The binder covered a surface of bacterial small ribosomal subunit protein bS6 made up of an exposed sheet, an adjoining loop and nearby helical segments.

Target sequence: MKAYECMVLVDPTFNEADVEKIIVKVEEQIQKSGNVLDTTNRWGKRKLSYEIKKVNEAYYVLFNYKANTQFNVELDKSLKFTNGVLRHMIIASYVEKKKAPAKAMQAM

We began with a 70-residue minibinder: SEEDRIRAYIYKDSVWIFVGGNILNFDVYTDPAEIERHLARHVSPAVARRFVARLAPRMERRRRELAAAQ

The predicted pose of the binder on its target:
Amino acid sequence: MKAYECMVLVDPTFNEADVEKIIVKVEEQIQKSGNVLDTTNRWGKRKLSYEIKKVNEAYYVLFNYKANTQFNVELDKSLKFTNGVLRHMIIASYVEKKKAPAKAMQAM
Amino acid sequence: SEEDRIRAYIYKDSVWIFVGGNILNFDVYTDPAEIERHLARHVSPAVARRFVARLAPRMERRRRELAAAQ
């Protein structure tokens, strides 16, 4: 297993309960696959540099977890099809990338 | 230092910049000058210019990759 970070941007017009449903869905998906969820960090609403889908802010959530690469393919697909997710990014943890520079960080 | 606080990732067509506890989001089609202006709100203009000079070629390469995959 390797360590990963997943950042998710959620539509700011979703109320707190709907944001939490998305967060719980991701946490459950990580945990159900026999992976290890290390932390879930709710960064809160932050202004976007430019509009995404007619919004200029988003709710930011950072997940730190350990998984195999196959799981990341499934999580990526799930997030693409989750209503309310504006953007997401899955990258290898910085500690895991000390030997594998920027190219490995891009290829998730 | 200001430069130590900047990290950038390109994921598919999105550009993610982490700077001073802030996260800036763009896409690979965004004018690098616009990215520079936003980044200059968090670091000095000289640092923003140097960082974007290194980032812009990465964005161009990704745009070419995405176009080739069409």

Its three strands lay against target M7, L9, Y60 and R87 through I91, and reached the loop at S49 and Y50. Every structure and change in binding here was predicted, not measured. Each step mutated the best binder so far, the parent; the residues it touched belong to the target.

## Step 1: W16F, G21P, I23R, E34R

Binder W16 lay against target M7, L9 and R87 through M89, and I23 against M7 and Y60; G21 and E34 only grazed R46 and Y50. When these mutations entered the parent, predicted binding declined sharply. No reliable pose emerged. Shrinking W16 and putting charge against a hydrophobic patch were both plausible causes.

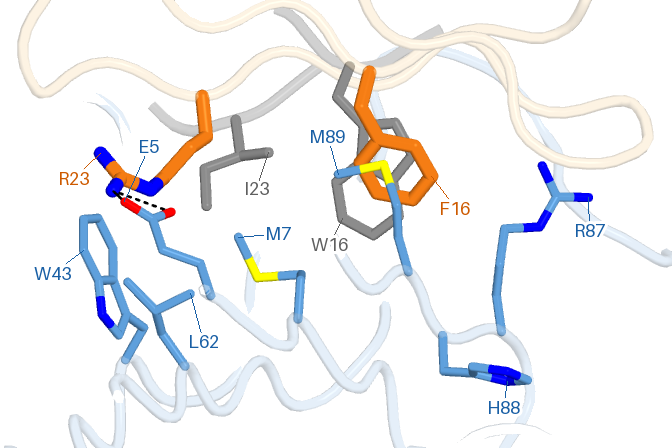
W16F and I23R near target M7, R87 and M89, with old side chains gray, new ones orange and target residues blue. Throughout, dashed lines are the polar contacts of just the one model drawn; some don't hold up in repeat predictions, and the text doesn't count them.

## Step 2: K12H, S14D, I23L, N25L

Binder K12 paired with target D76, S14 touched R87, I23 covered M7 and Y60, and N25 hydrogen-bonded to S49 and R87. Carrying these mutations, the binder formed a stronger predicted interaction and became the parent. H12 hydrogen-bonded to D76 and touched K80, D14 formed a salt bridge with R87, L23 met Y60, and L25 met I52. Charge pairing and hydrophobic packing perhaps outweighed the hydrogen bonds lost.

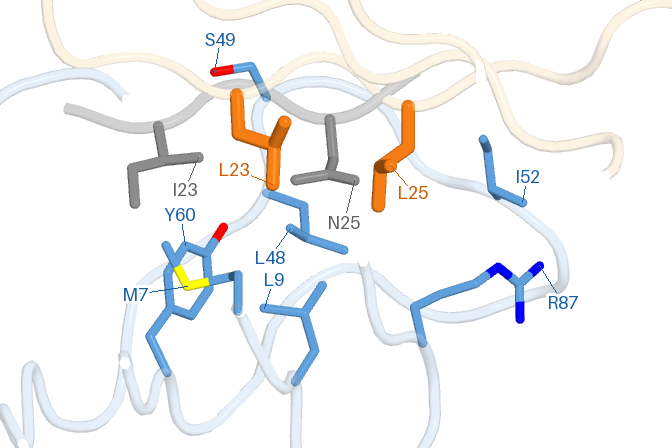
N25L and I23L beside target I52, Y60 and R87.

## Step 3: R7Q, H12K, D14S, L23I

R7, which touched target M105, was replaced, and the new contacts with D76, R87 and Y60 were disturbed by three reversions. Together, the mutations weakened predicted binding. Q7 reached A104 and K12 regained its salt bridge, but sat near the like-charged K80, while S14 and I23 had little to hold. Any of those three reversions might have contributed.

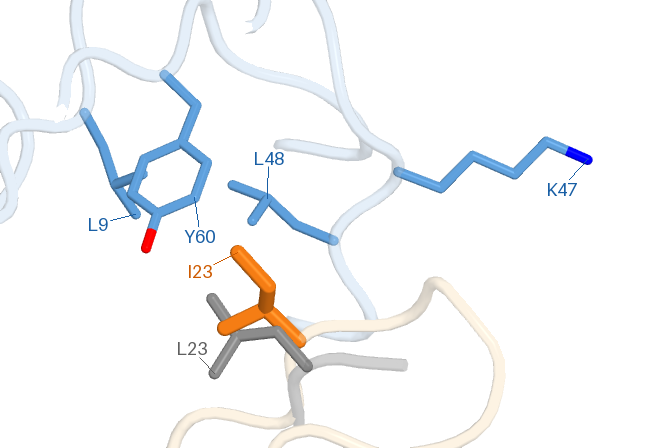
L23I among target K47, L48 and Y60.

## Step 4: L25K

Binder L25 rested on target I52. After L25K, the binder was expected to hold on far more loosely than the parent. The model could not place it confidently, probably because a charged amine suited this hydrophobic spot poorly.

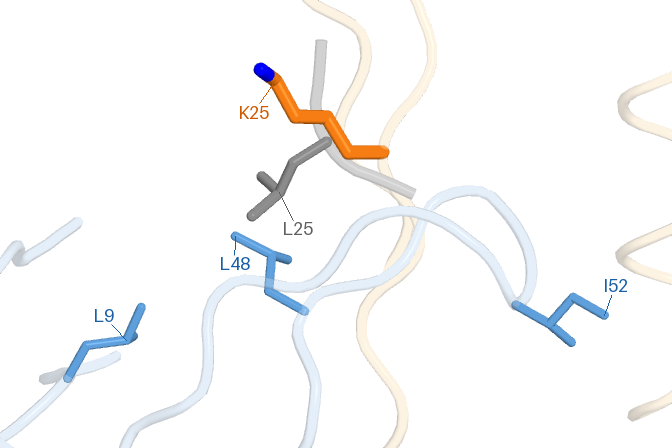
L25K near target L9, L48 and I52.

## Step 5: L24M

Next door, L24 touched target S49. The L24M variant was a stronger predicted binder and became the parent. Methionine reached both S49 and Y50, and the pose shifted, breaking the contacts of binder H12 with K80 and L25 with I52. A longer, flexible side chain likely fitted the tyrosine ring better.

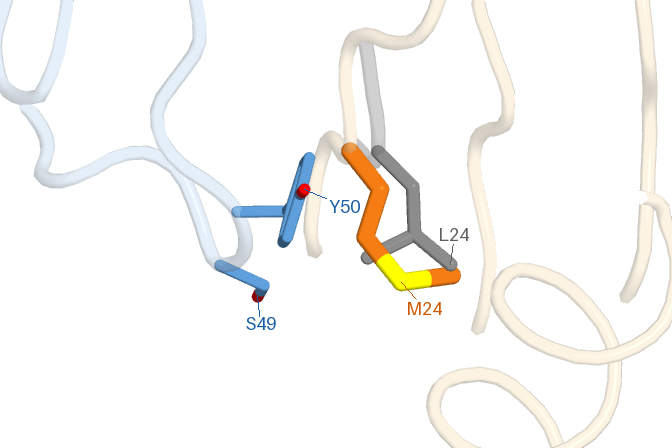
L24M against target S49 and Y50.

## Step 6: Y9K, L25T, F26Y

Binder Y9 lay across target M89, I91, A104 and M105 and hydrogen-bonded to the K103 backbone; L25 touched L48, and F26 touched Y50. The variant showed much poorer predicted binding. Its placement was uncertain, but all three mutations added polarity at hydrophobic contacts, a possible cause.

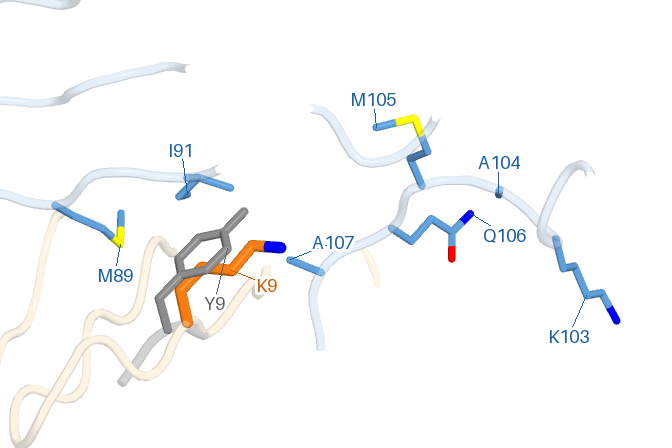
Y9K near target M89, I91 and M105.

## Step 7: D14E

D14 formed the salt bridge with target R87. When D14E was introduced, computed binding declined. The bridge survived, so the contacts did not explain the loss; perhaps the longer side chain was costlier to hold in place.

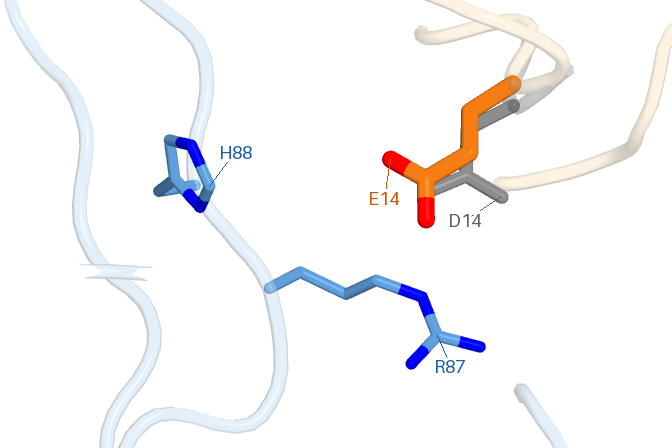
D14E beside target R87 and H88.

## Step 8: D14E, E34L, R58Q

Besides D14 at target R87, this step changed E34, hydrogen-bonded to Y50, and R58, which brushed M105 and Q106. Carrying all three, the binder formed a far weaker predicted interaction. E14 kept the bridge, L34 scarcely reached Y50, and Q58 had no lasting partner. The drop exceeded that of D14E alone, possibly through the missing hydrogen bond.

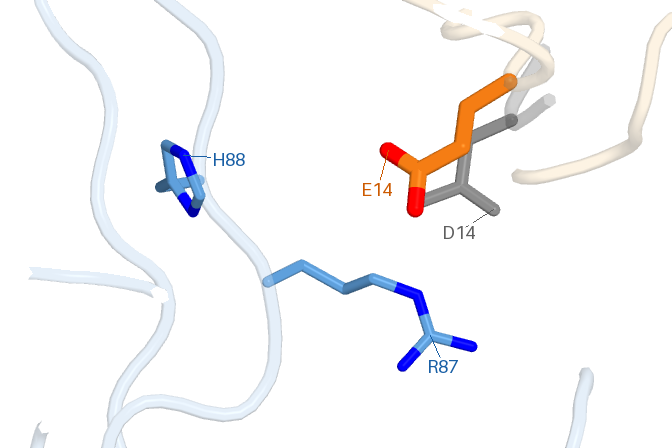
D14E next to target R87 and H88.

## Step 9: M24K

Binder M24 spanned target S49 and Y50. What M24K did to predicted binding was weaken it greatly. Lysine kept only S49, the pose moved, and binder F26, E34 and H38 all lost Y50, although L25 gained it. Charge here apparently unsettled the cluster around that ring.

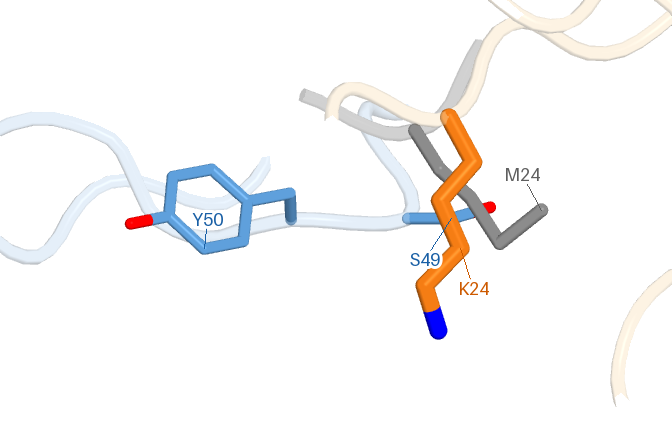
M24K beside target S49 and Y50.

## Step 10: R7P, N22E, F26L

R7 now had no stable partner, N22 grazed target S49, and F26 leaned on Y50. After these mutations, the binder was expected to hold on more tightly, and it became the parent. P7 met K99, E22 hydrogen-bonded to S49, and L26 kept Y50. A shift in pose brought binder Y9 and F18 onto P101. That broader packing may have helped, though no single mutation could be credited.

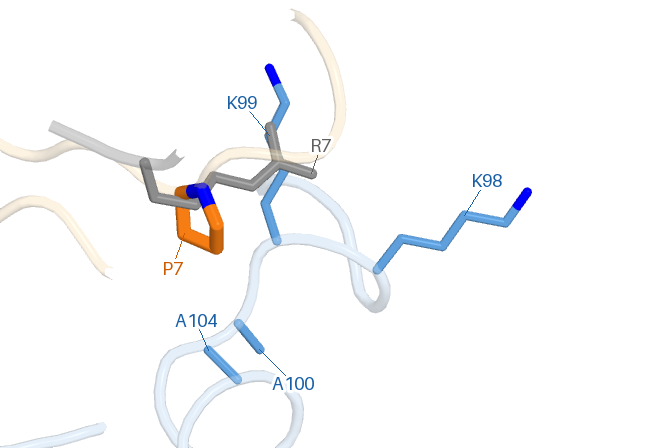
R7P near target K98, K99 and A100.

## Step 11: P7K, G21M, L23W, L26I

Binder P7 touched target K99, G21 skimmed A104 and M108, and L26 met Y50; L23 rested on L48 and Y60, its backbone paired with S49. This variant was a much weaker predicted binder. W23 added L9 and I26 added I52, but K7 and M21 held little, and the shifted pose pulled Y9 and F18 off P101. Extra bulk may have displaced the binder.

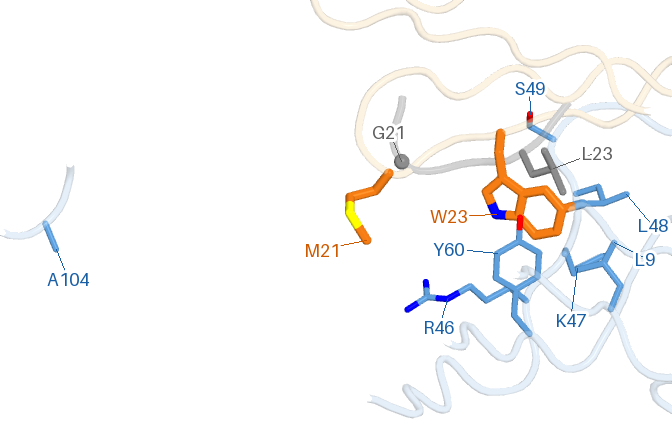
L23W and G21M near target R46, L48 and Y60.

## Step 12: H38F

H38, on the binder's first helix, lay against target Y50. The H38F variant showed essentially unchanged predicted binding, and the parent stayed. Phenylalanine kept the contact, suggesting that either ring could serve.

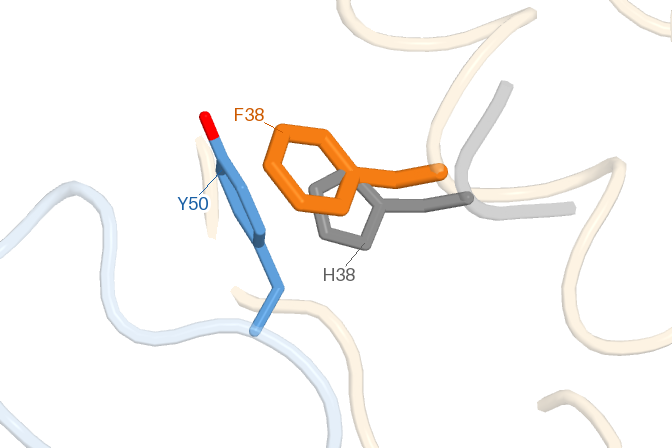
H38F against target Y50.

## Step 13: R5Q, Y9H, Y11F, W16V

Binder R5 sat near the like-charged target K98. Y9, Y11 and W16 covered the sheet around M89, with Y11 also hydrogen-bonding to D76. When all four were mutated, predicted binding fell steeply. No trustworthy pose remained. Losing aromatic surface and the Y11 hydroxyl probably outweighed any relief from repulsion.

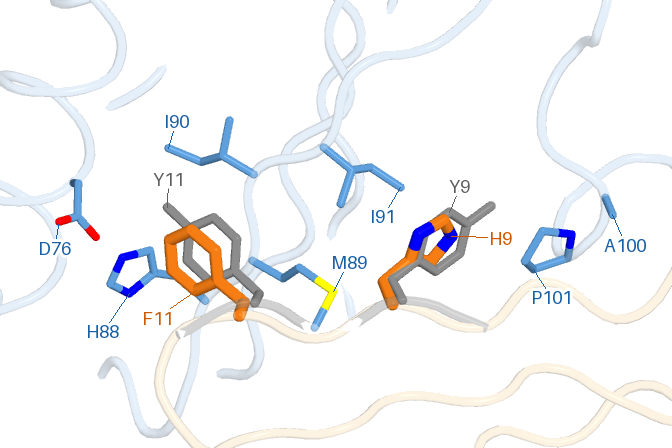
Y9H and Y11F near target D76, M89 and I91.

## Step 14: P7Y, F18L, M24H, E34Y

P7 touched target K99, F18 bridged M7, M89, P101, A104 and M105, and both M24 and E34 engaged Y50. Carrying these mutations, the binder formed a much weaker modelled interaction. Y7 added A104, but L18 kept only A104 and M105, H24 moved to S49, and Y34 hydrogen-bonded to E51. Retreat from the sheet and from Y50 seemed the likely cost.

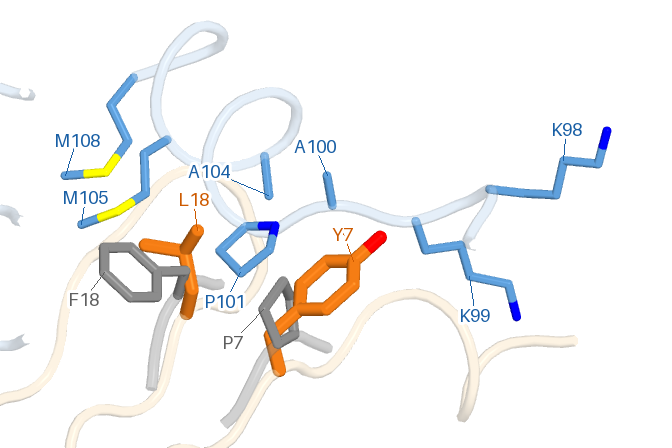
F18L and P7Y near target K99, P101 and M105.

## Step 15: E22V

Binder E22 touched and hydrogen-bonded to target S49. E22V left predicted binding about as it was, so the parent remained. Valine kept the packing without the hydrogen bond, which therefore seemed dispensable.

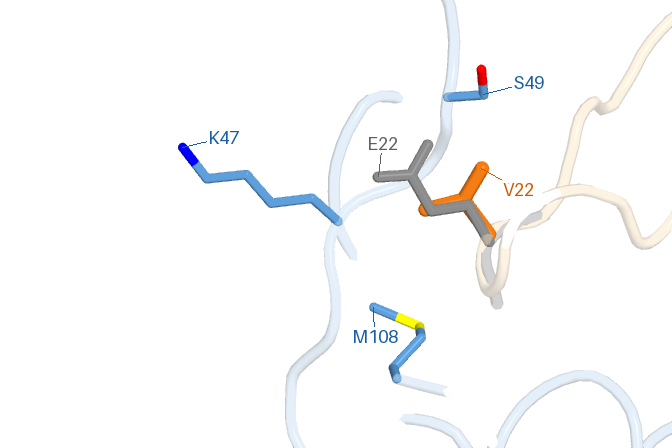
E22V beside target K47 and S49.

## Step 16: D14Y, F18H, E22D

D14 paired with target R87, F18 filled the patch between M89 and M105, and E22 met S49. After these mutations, the binder was expected to hold on far more loosely. Its pose was unresolved; removing the salt bridge and making position 18 polar were plausible reasons.

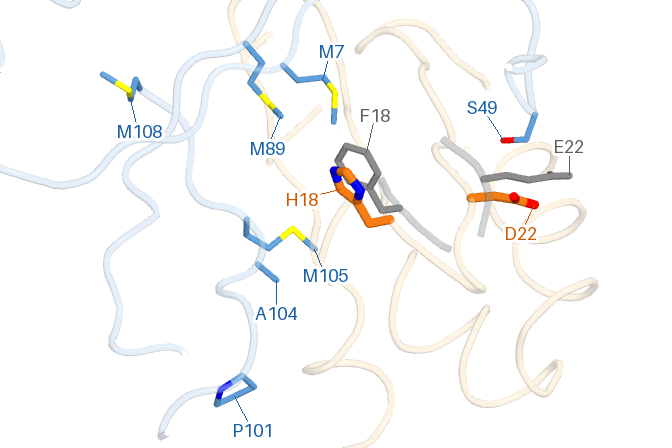
F18H and E22D near target S49, M89 and M105.

## Step 17: W16Y, F18V, E22G

Binder W16 and F18 shared target M7 and M89, while E22 touched S49. The variant was a far weaker predicted binder. In a shifted pose, Y16 kept only M89, V18 touched A104 and M108, and G22 made almost no contact. The smaller side chains probably left the sheet poorly covered.

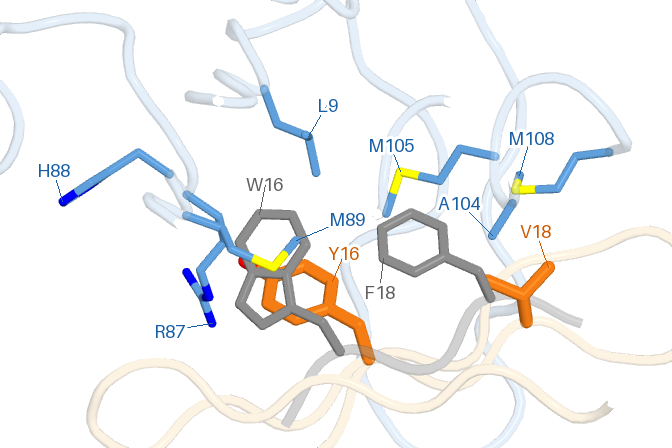
W16Y and F18V near target R87, M89 and A104.

## Step 18: L23I

L23 lay on target L48 and Y60 and paired with the S49 backbone. The L23I variant showed poorer predicted binding. Isoleucine kept all of this and added M105, so the contacts offered no explanation; branching near the backbone may have fitted less well.

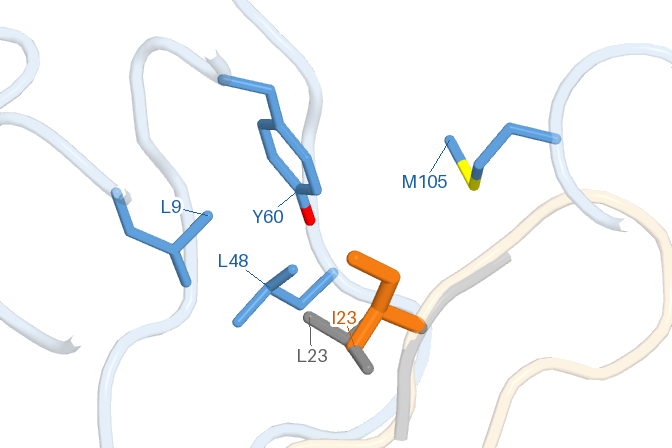
L23I among target L48, Y60 and M105.

## Step 19: D4Q, Y11L, W16Y

Binder D4 had no regular partner, whereas Y11 bonded to target D76 and, with W16, covered H88 and M89. When these mutations were introduced, predicted binding dropped sharply. The model found no convincing pose, perhaps because two central aromatics were diminished together.

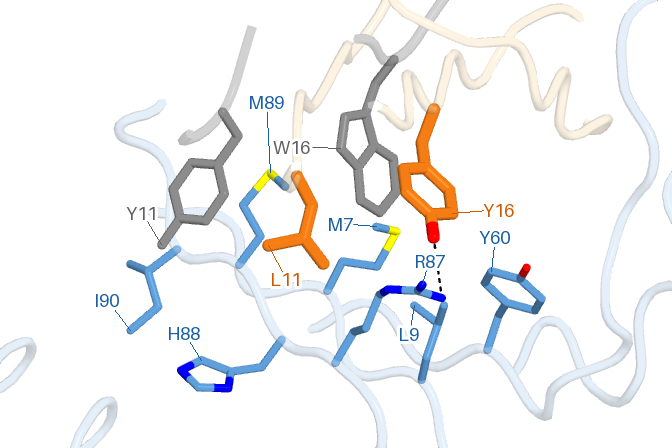
W16Y and Y11L near target M7, H88 and M89.

## What this target wanted

The best design came from step 10, with a confidently modelled interface and far better predicted binding than the start. It carried R7P, K12H, S14D, N22E, I23L, L24M, N25L and F26L.

Final sequence: SEEDRIPAYIYHDDVWIFVGGELMLLDVYTDPAEIERHLARHVSPAVARRFVARLAPRMERRRRELAAAQ

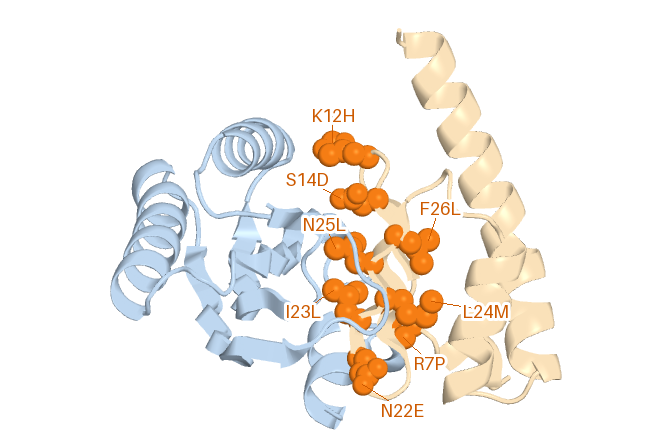
The final complex, with the target pale blue, the binder pale orange and side chains differing from the start as orange spheres.

The predictions favored large aromatics at binder positions 9, 11, 16 and 18, covering the sheet around target M89, although these were only mutated in combinations. They preferred aspartate to glutamate at 14, opposite R87. Along the third strand, they favored leucine at 23 against L48 and Y60, methionine at 24 against Y50, and leucine at 25 near L48 and I52. Position 22 accepted glutamate or valine, and 38 accepted histidine or phenylalanine.

The changes to avoid, by these predictions, were lysine at 24 or 25, isoleucine at 23 and, less certainly, smaller or more polar replacements for the central aromatics.